# Shaping a minibinder against a deazaflavin-dependent oxidoreductase

The target is a deazaflavin-dependent oxidoreductase of the nitroreductase family from Microbacteriaceae, possibly just one domain of the protein. The site combines helical surface, loops and a short stretch of strand.

Target sequence: MAEFHLTPLRRVADRAMAALARAGLAPGGAAELTVRGRTSGEPRSTPVTPLELGGRLHLLAPYGQVGWVRNLRVAGEATIRRGRTYRIRATELPAAEAAPVLREYVRRIPLVRPYIAAGPGDDLAAFEAVAADHPVFVIERIG

Starting binder, 63 residues in three helices: SEEEAMRRFLESFVVSGFDLDDPRDRRLFRRNAPVTAAVMREVFKGDPELAAAFDRVLAEKAQ

Computed backbone of the complex, before any changes:
Amino acid sequence: MAEFHLTPLRRVADRAMAALARAGLAPGGAAELTVRGRTSGEPRSTPVTPLELGGRLHLLAPYGQVGWVRNLRVAGEATIRRGRTYRIRATELPAAEAAPVLREYVRRIPLVRPYIAAGPGDDLAAFEAVAADHPVFVIERIG
Amino acid sequence: SEEEAMRRFLESFVVSGFDLDDPRDRRLFRRNAPVTAAVMREVFKGDPELAAAFDRVLAEKAQ
Repeated sequence: MAEFHLTPLRRVADRAMAALARAGLAPGGAAELTVRGRTSGEPRSTPVTPLELGGRLHLLAPYGQVGWVRNLRVAGEATIRRGRTYRIRATELPAAEAAPVLREYVRRIPLVRPYIAAGPGDDLAAFEAVAADHPVFVIERIG
Repeated sequence: SEEEAMRRFLESFVVSGFDLDDPRDRRLFRRNAPVTAAVMREVFKGDPELAAAFDRVLAEKAQ
């Protein structure tokens, strides 16, 4: 994309991403997830915060089972951009496996705390109880 | 224009991830809107123009 780096839309996007970084709410930085729409087939993008735990990378849907979640369930694959762009495969975790990941998100990513009814000091049972409301995917690079 | 670009970006950014044609997504979006307003007001506090524009677009989309 040979944009001369003067587009007004890019400048606004950079301001927003810089604000997220300055807030310290996304260690490792926010990334852009692009998933094919399940009905339209067109790419759809949303900011996400990937989190590494146990040598695996994860995505969380703090808002619940919204459109991007449904699209990712159908597509099984997406791209993530944070400087570089990677193709990924995504697998949704069942509640028992999602709970420790969700707790790490709440502990490490303050931005998600207001959306999740379990706090940083709560045990895994509390997170398992709310896991259905906050889908977690494990992702792996495939390209 | 910068103002037009800001509105266009925010209209996409505010609803990013939601399918507002789906009633389930609209309910979640509206339920979350006050929380999102508070979170992003803090995130954008160093950029009052962006913060105010975000809050206006969020309110419009939440109706």

Every structure and binding effect here comes from prediction, so treat each as a plausible estimate that has not been measured.

The binder's first helix lies along target P8 to A16 and ends near target G67 and W68. The following loop meets target Y63, V66, R38 and R70. The second helix continues past target Y115 to L20, and the start of the third faces target R15.

Each step changes the binder and is compared with the parent sequence, the best design so far. Only improvements are carried forward.

## Step 1: F to M at position 9, F to R at position 18

Q: What happens when two aromatic rings become flexible chains?

A: Computed binding goes down sharply. Binder M9 still touches target L9, V12, A13 and A16, and R18 still lies on target Y63 and V66, while binder S16 loses its hydrogen bond to the target S45 backbone. These largely nonpolar patches may suit rings better, though neither change is tested alone.

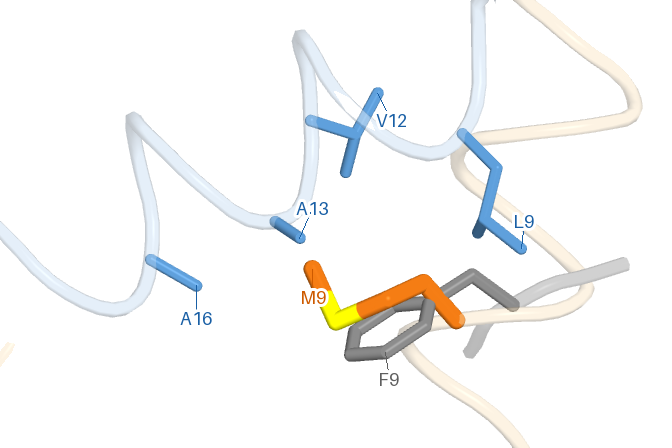
F to M at position 9 beside target L9, V12, A13 and A16, with the old side chain gray, the new one orange and the target blue. Here and below, any dashes link polar atoms that lie close in one sampled model; a bond that most other predictions lack is treated as absent in the text.

## Step 2: A to L at position 5, F to Y at position 9, S to I at position 16

Q: How does the first helix respond to larger side chains?

A: Predicted affinity falls steeply. Binder L5 leaves target P8, and Y9 loses target V12 and A16. Binder I16 rests on target Y63 but lacks the serine's hydrogen bonds to target S45 and T46. The added bulk may unseat the helix.

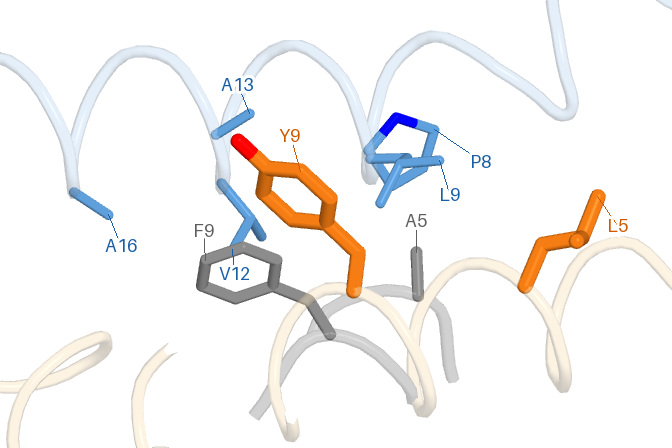
F to Y at position 9 and A to L at position 5, with target P8, L9, V12, A13 and A16.

## Step 3: R to L at position 24, M to V at position 40

Q: Binder R24 sits near two target arginines, R38 and R70. What follows from removing its charge and shortening residue 40?

A: The result is a poorer predicted binder. L24 keeps the contact with target R70 without the like charge, but V40 loses a faint touch on target L20. Binder S16 also loses both hydrogen bonds, which may outweigh any electrostatic relief.

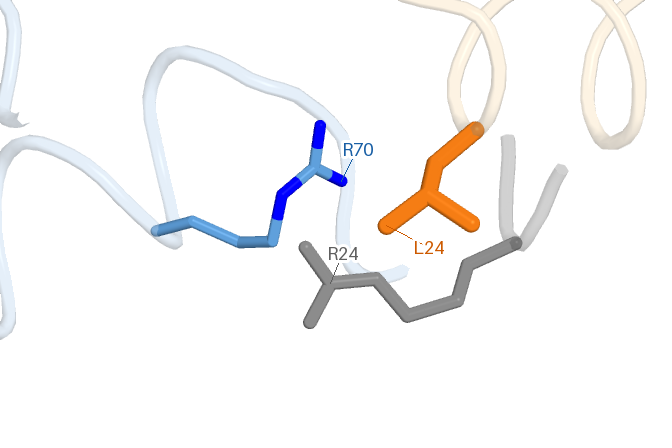
R to L at position 24 beside target R70.

## Step 4: R to Y at position 24, E to D at position 49

Q: What about a ring in the second helix and a shorter acid in the third?

A: Computed binding goes down. Binder Y24 lies against target Q65 and R70, but D49 seems too short to keep the salt bridge to target R15. Binder S16 again loses its hydrogen bonds, and G17 loses its bond to target G67.

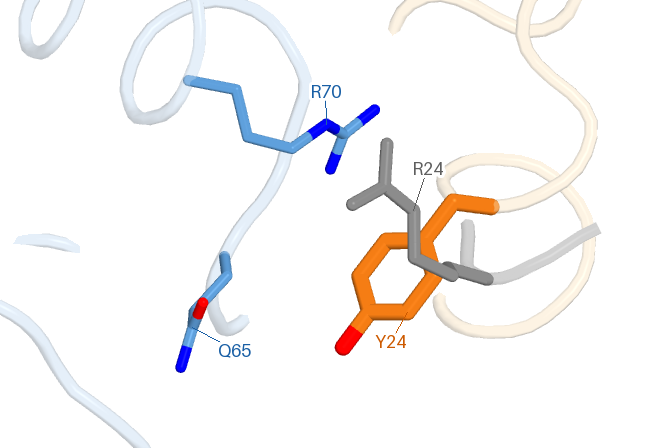
R to Y at position 24 beside target Q65 and R70.

## Step 5: F to I at position 18, D to N at position 22, D to N at position 47

Q: How do two amides and a branched side chain fare in the loops?

A: Predicted affinity falls a long way. Binder I18 keeps the same partners, but the neutral asparagines cannot form the salt bridges to target R70 and R15. Binder E49 lets go of target R15 too. Lost charge pairing is a likely contributor.

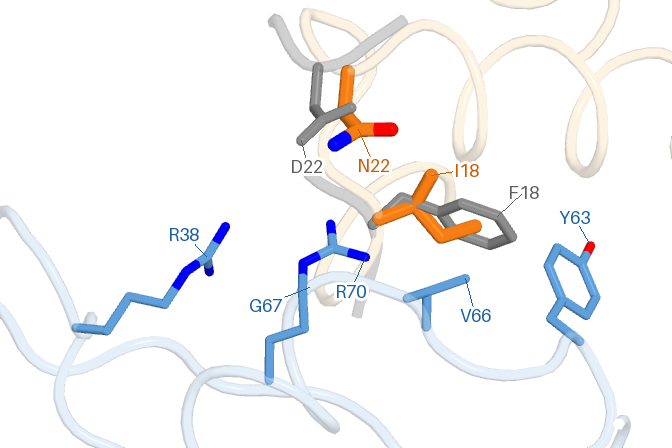
F to I at position 18 and D to N at position 22, with target R38, Y63, V66, G67 and R70.

## Step 6: D to K at position 25, V to M at position 43

Q: What if the second helix takes a reversed charge and a longer nonpolar chain?

A: This is a far poorer predicted binder, with no reliable placement on the target. In the parent sequence, D25 pairs with target R70 and hydrogen-bonds to the target G67 backbone, while V43 fits against target A19, L20 and A23. Lysine could plausibly repel R70, but new contacts cannot be read.

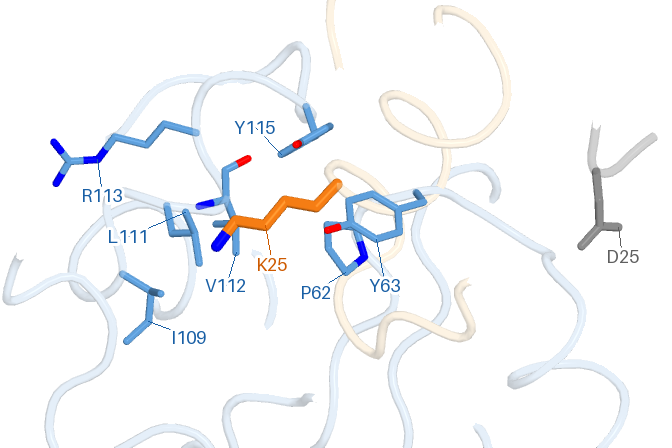
D to K at position 25, overlaid on the earlier design's pose, with target P62, Y63, I109, L111 and Y115 among the residues drawn.

## Step 7: V to I at position 14, T to S at position 36

Q: What comes of adding one carbon and removing another?

A: Computed binding goes up, and this becomes the parent sequence. Binder residue 14 has no stable target contact before or after, and S36 keeps the hydrogen bond to target Y115. Elsewhere, binder A5 gains target L9 and N32 gains target Y63. The helices may settle more snugly, though neither change can take sole credit.

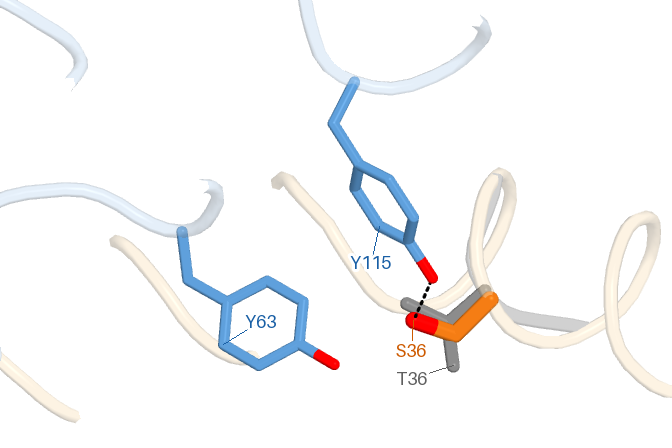
T to S at position 36 beside target Y63 and Y115.

## Step 8: S to G at position 12, G to H at position 17, L to I at position 28

Q: What happens when the first helix gains one glycine and loses another, alongside an isomer swap in the second?

A: Predicted affinity falls. Binder H17 keeps glycine's backbone bonds to target G67 and W68, adds packing against target T46, Y63 and W68, and hydrogen-bonds to target W68 and the P47 backbone. I28 stays on target V66. However, binder N32 loses its packing on target Y63, and V43 loses target A23. G12, which only grazes target P47, may also loosen the helix.

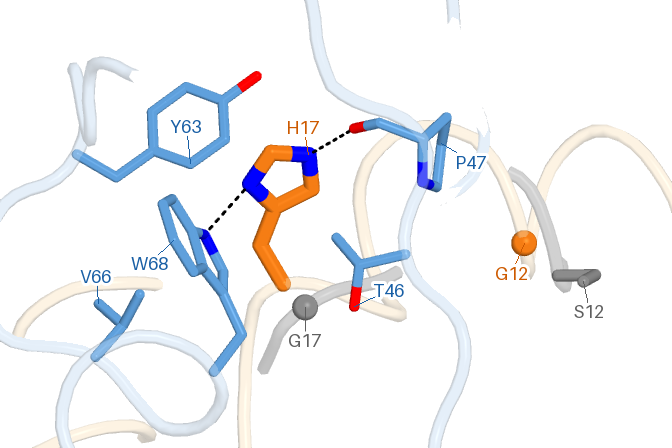
G to H at position 17 and S to G at position 12, with target T46, P47, Y63, V66 and W68.

## Step 9: R to Q at position 24, N to L at position 32

Q: How does the second helix do with less charge and less polarity?

A: Computed binding goes down. Binder Q24 drops its contact with target R70. L32 still lies against target Y63 and Y115 but cannot make asparagine's hydrogen bond to the Y63 backbone. Either loss could matter.

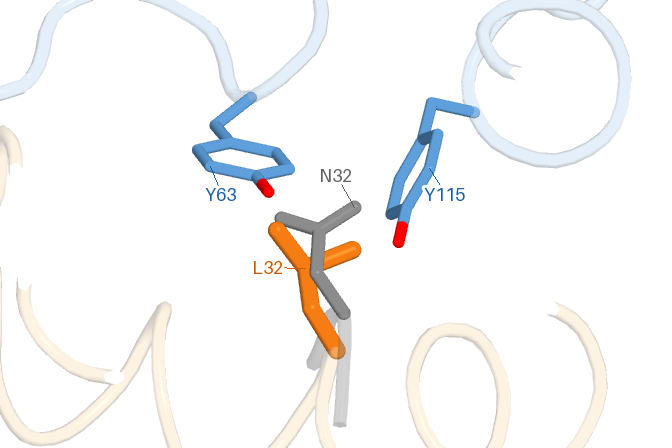
N to L at position 32 beside target Y63 and Y115.

## Step 10: L to A at position 10, F to M at position 13, G to H at position 17

Q: What does this histidine do in different company?

A: The design is a better predicted binder and becomes the parent sequence. Binder H17 makes the same network as in step 8. Residue 10 stays away from the target, while M13 trades phenylalanine's packing on target L20 for light touches on target L20, P47 and Y63. Binder V39 gains target L111, and E49 loses its salt bridge to target R15. The histidine probably helps, but its two outcomes show that the accompanying changes matter.

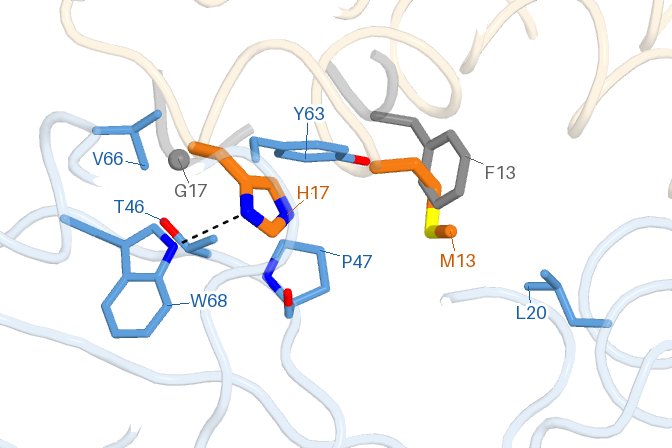
G to H at position 17 and F to M at position 13, with target L20, T46, P47, Y63, V66 and W68.

## Step 11: E to N at position 2, A to L at position 5, D to K at position 19

Q: What results from neutralizing one acid, reversing another and enlarging an alanine?

A: Predicted affinity falls sharply, and the binder has no dependable pose. In the parent sequence, E2 pairs with target R15, D19 pairs with target R38, and A5 nestles against target P8, L9 and V12. Repulsion at 19 and crowding at 5 are both plausible.

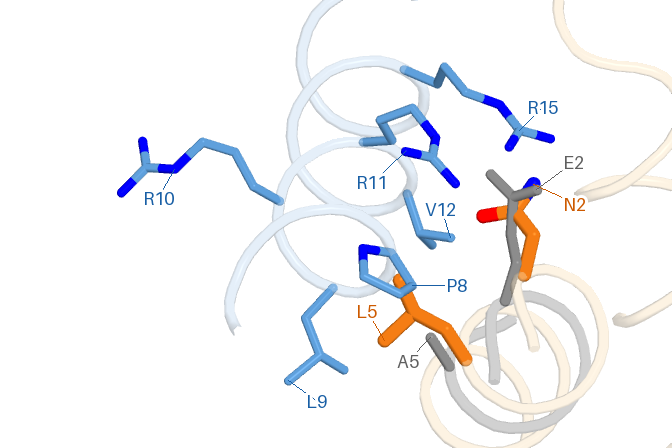
A to L at position 5 and E to N at position 2, overlaid on the earlier design's pose, with target P8 to V12 and R15.

## Step 12: E to Q at position 2, I to L at position 14

Q: What is the effect of two changes that roughly preserve size?

A: Computed binding holds about level, and the parent sequence stays. Binder Q2 gives up the salt bridge to target R15, and residue 14 only brushes target Y63 either way. That bridge appears dispensable, pointing to the other changes in step 11.

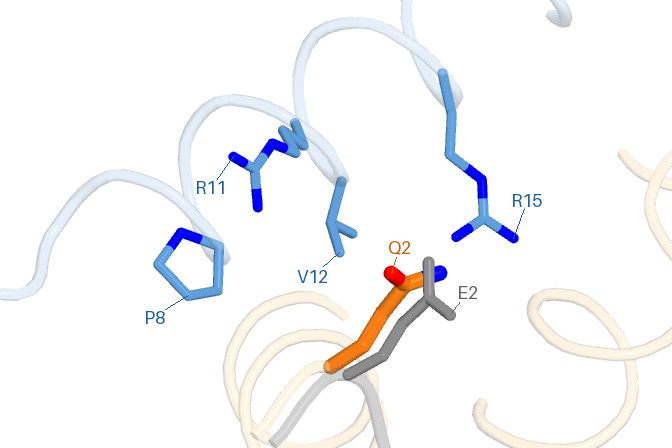
E to Q at position 2 beside target P8, R11, V12 and R15.

## Step 13: E to I at position 2, V to W at position 39, V to W at position 43

Q: How does the interface take three larger nonpolar surfaces?

A: Computed binding goes down steeply. Binder I2 swaps the target R15 bridge for contact with target P8. W39 loses target Y115, and W43 shifts from target A23 toward A16. Binder F44 slides onto target V12 and R15, and D47 loses its salt bridge. The tryptophans seem to push the helix out of place.

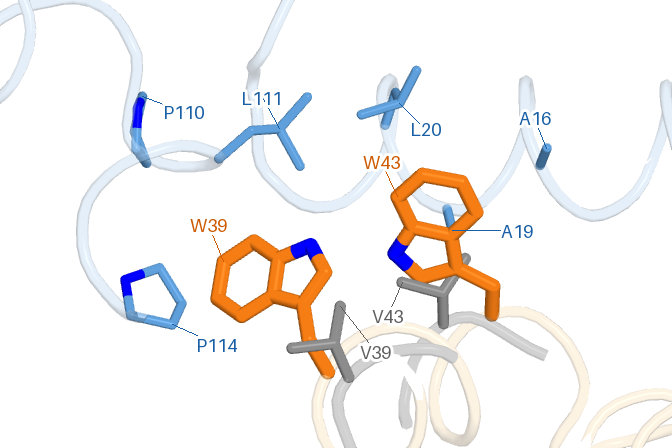
V to W at positions 43 and 39, with the old binder overlaid on the new pose, beside target A16, A19, L20, P110, L111 and P114.

## Step 14: S to T at position 12, R to Q at position 24, S to L at position 36

Q: What if two serines grow while the arginine turns neutral?

A: This is a poorer predicted binder. Binder T12 grazes target P47 as serine does, and Q24 keeps only faint contacts. L36 packs against target Y63 and Y115 but forfeits the hydrogen bond, and its bulk may be why binder V39 leaves target L111 and Y115.

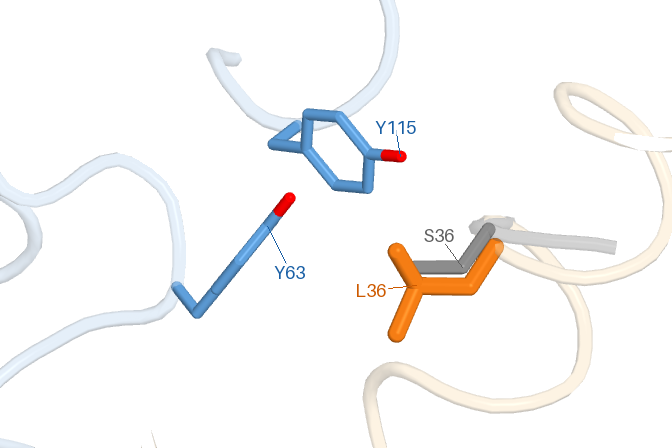
S to L at position 36 beside target Y63 and Y115.

## Step 15: M to A at position 6, V to T at position 35

Q: What follows from making two contacts less hydrophobic?

A: Predicted affinity is essentially unchanged, so the parent sequence stays. Binder A6 retains only a light touch on target V12. T35, shaped much like valine, keeps target P114 and Y115. Both positions look tolerant of these changes.

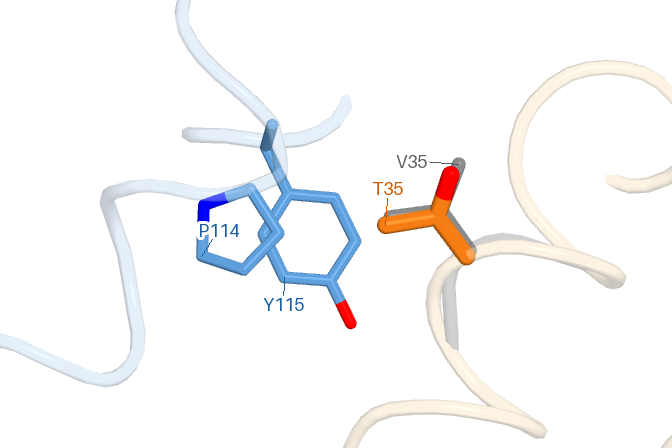
V to T at position 35 beside target P114 and Y115.

## Step 16: H to N at position 17, D to S at position 25, V to I at position 43

Q: How do two smaller polar residues and a slightly larger nonpolar one fare?

A: Computed binding goes down heavily, and no pose can be trusted. The changes remove the binder's ring against target T46, Y63 and W68 and its charge at 25 facing target R70, while enlarging the residue on target L20. Their shares cannot be separated.

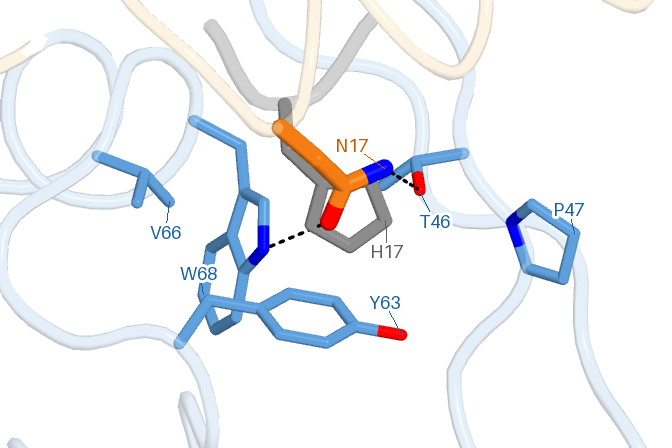
H to N at position 17 with target T46, P47, Y63, V66 and W68.

## Step 17: I to F at position 14, S to G at position 36, L to E at position 50

Q: What happens with a new ring, a new glycine and a new acid?

A: Predicted affinity falls. Binder F14 gains packing on target Y63, and E50 trades contact with target A16 for a salt bridge to target R15. G36 loses the hydrogen bond to target Y115 and may weaken its helix. The new contacts apparently do not repay the losses.

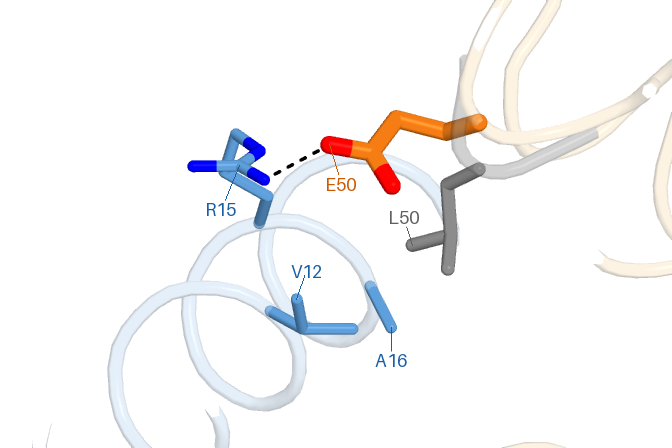
L to E at position 50 beside target V12, R15 and A16.

## Step 18: D to N at position 22, D to P at position 25, L to P at position 28

Q: What do an amide and two prolines do around the start of the second helix?

A: The result is a much poorer predicted binder, without a credible pose. In the parent sequence, D22 pairs with target R38 and R70, D25 pairs with R70, and L28 covers target V66. Both charges disappear, and prolines, lacking a backbone NH, probably distort the helix.

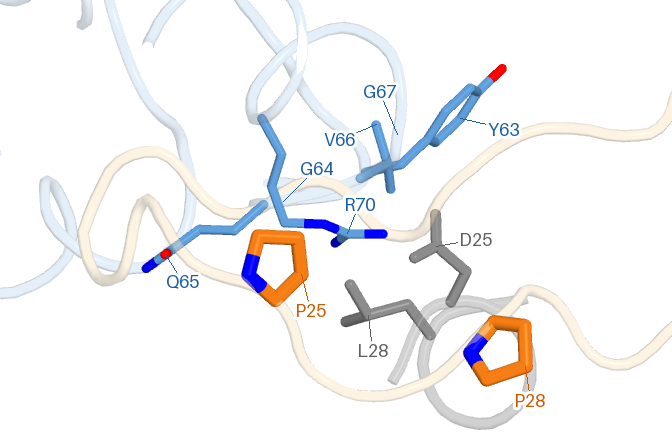
D to P at position 25 and L to P at position 28, overlaid on the earlier design's pose, with target Y63 to G67 and R70.

## What this target wants from a binder

The best design comes from step 10 and is a far better predicted binder than the start, with a confidently modelled interface. It carries L to A at position 10, F to M at position 13, V to I at position 14, G to H at position 17 and T to S at position 36.

Final sequence: SEEEAMRRFAESMIVSHFDLDDPRDRRLFRRNAPVSAAVMREVFKGDPELAAAFDRVLAEKAQ

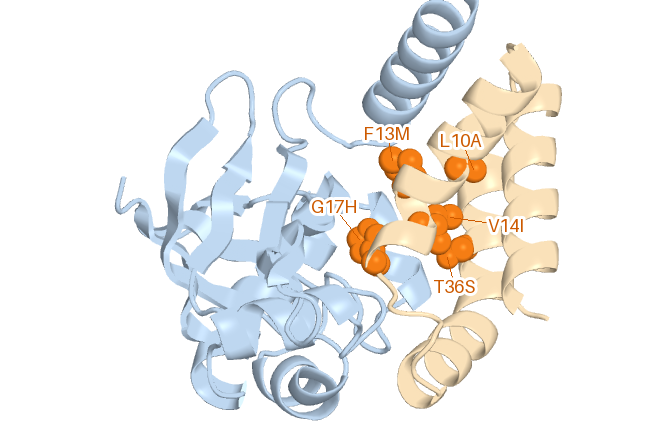
The final complex, with the target pale blue, the binder pale orange and side chains that differ from the start as orange spheres.

Because changes always come in groups, preferences at single positions are inferences. The predictions favor acids at binder positions 19, 22 and 25 facing target R38 and R70, and at 47 facing target R15. The acid at 2 seems optional. Binder R24 looks mismatched among the target's arginines, yet no design replacing it improves predicted binding.

They favor phenylalanine at binder 9 on the target helix around V12 and A16, and at 18 on target Y63 and V66. Compact side chains suit the binder's other close contacts: alanine at 5 and valine at 39 and 43.

For polar contacts, they favor binder S16 by target T46, N32 at the target Y63 backbone, and a small hydroxyl at 36 for target Y115. Binder H17 fits among target T46, Y63 and W68 when accompanied by A10 and M13.

They disfavor neutralizing or reversing the central acids, adding bulk at binder 5, 36, 39 or 43, and introducing glycine or proline within the helices.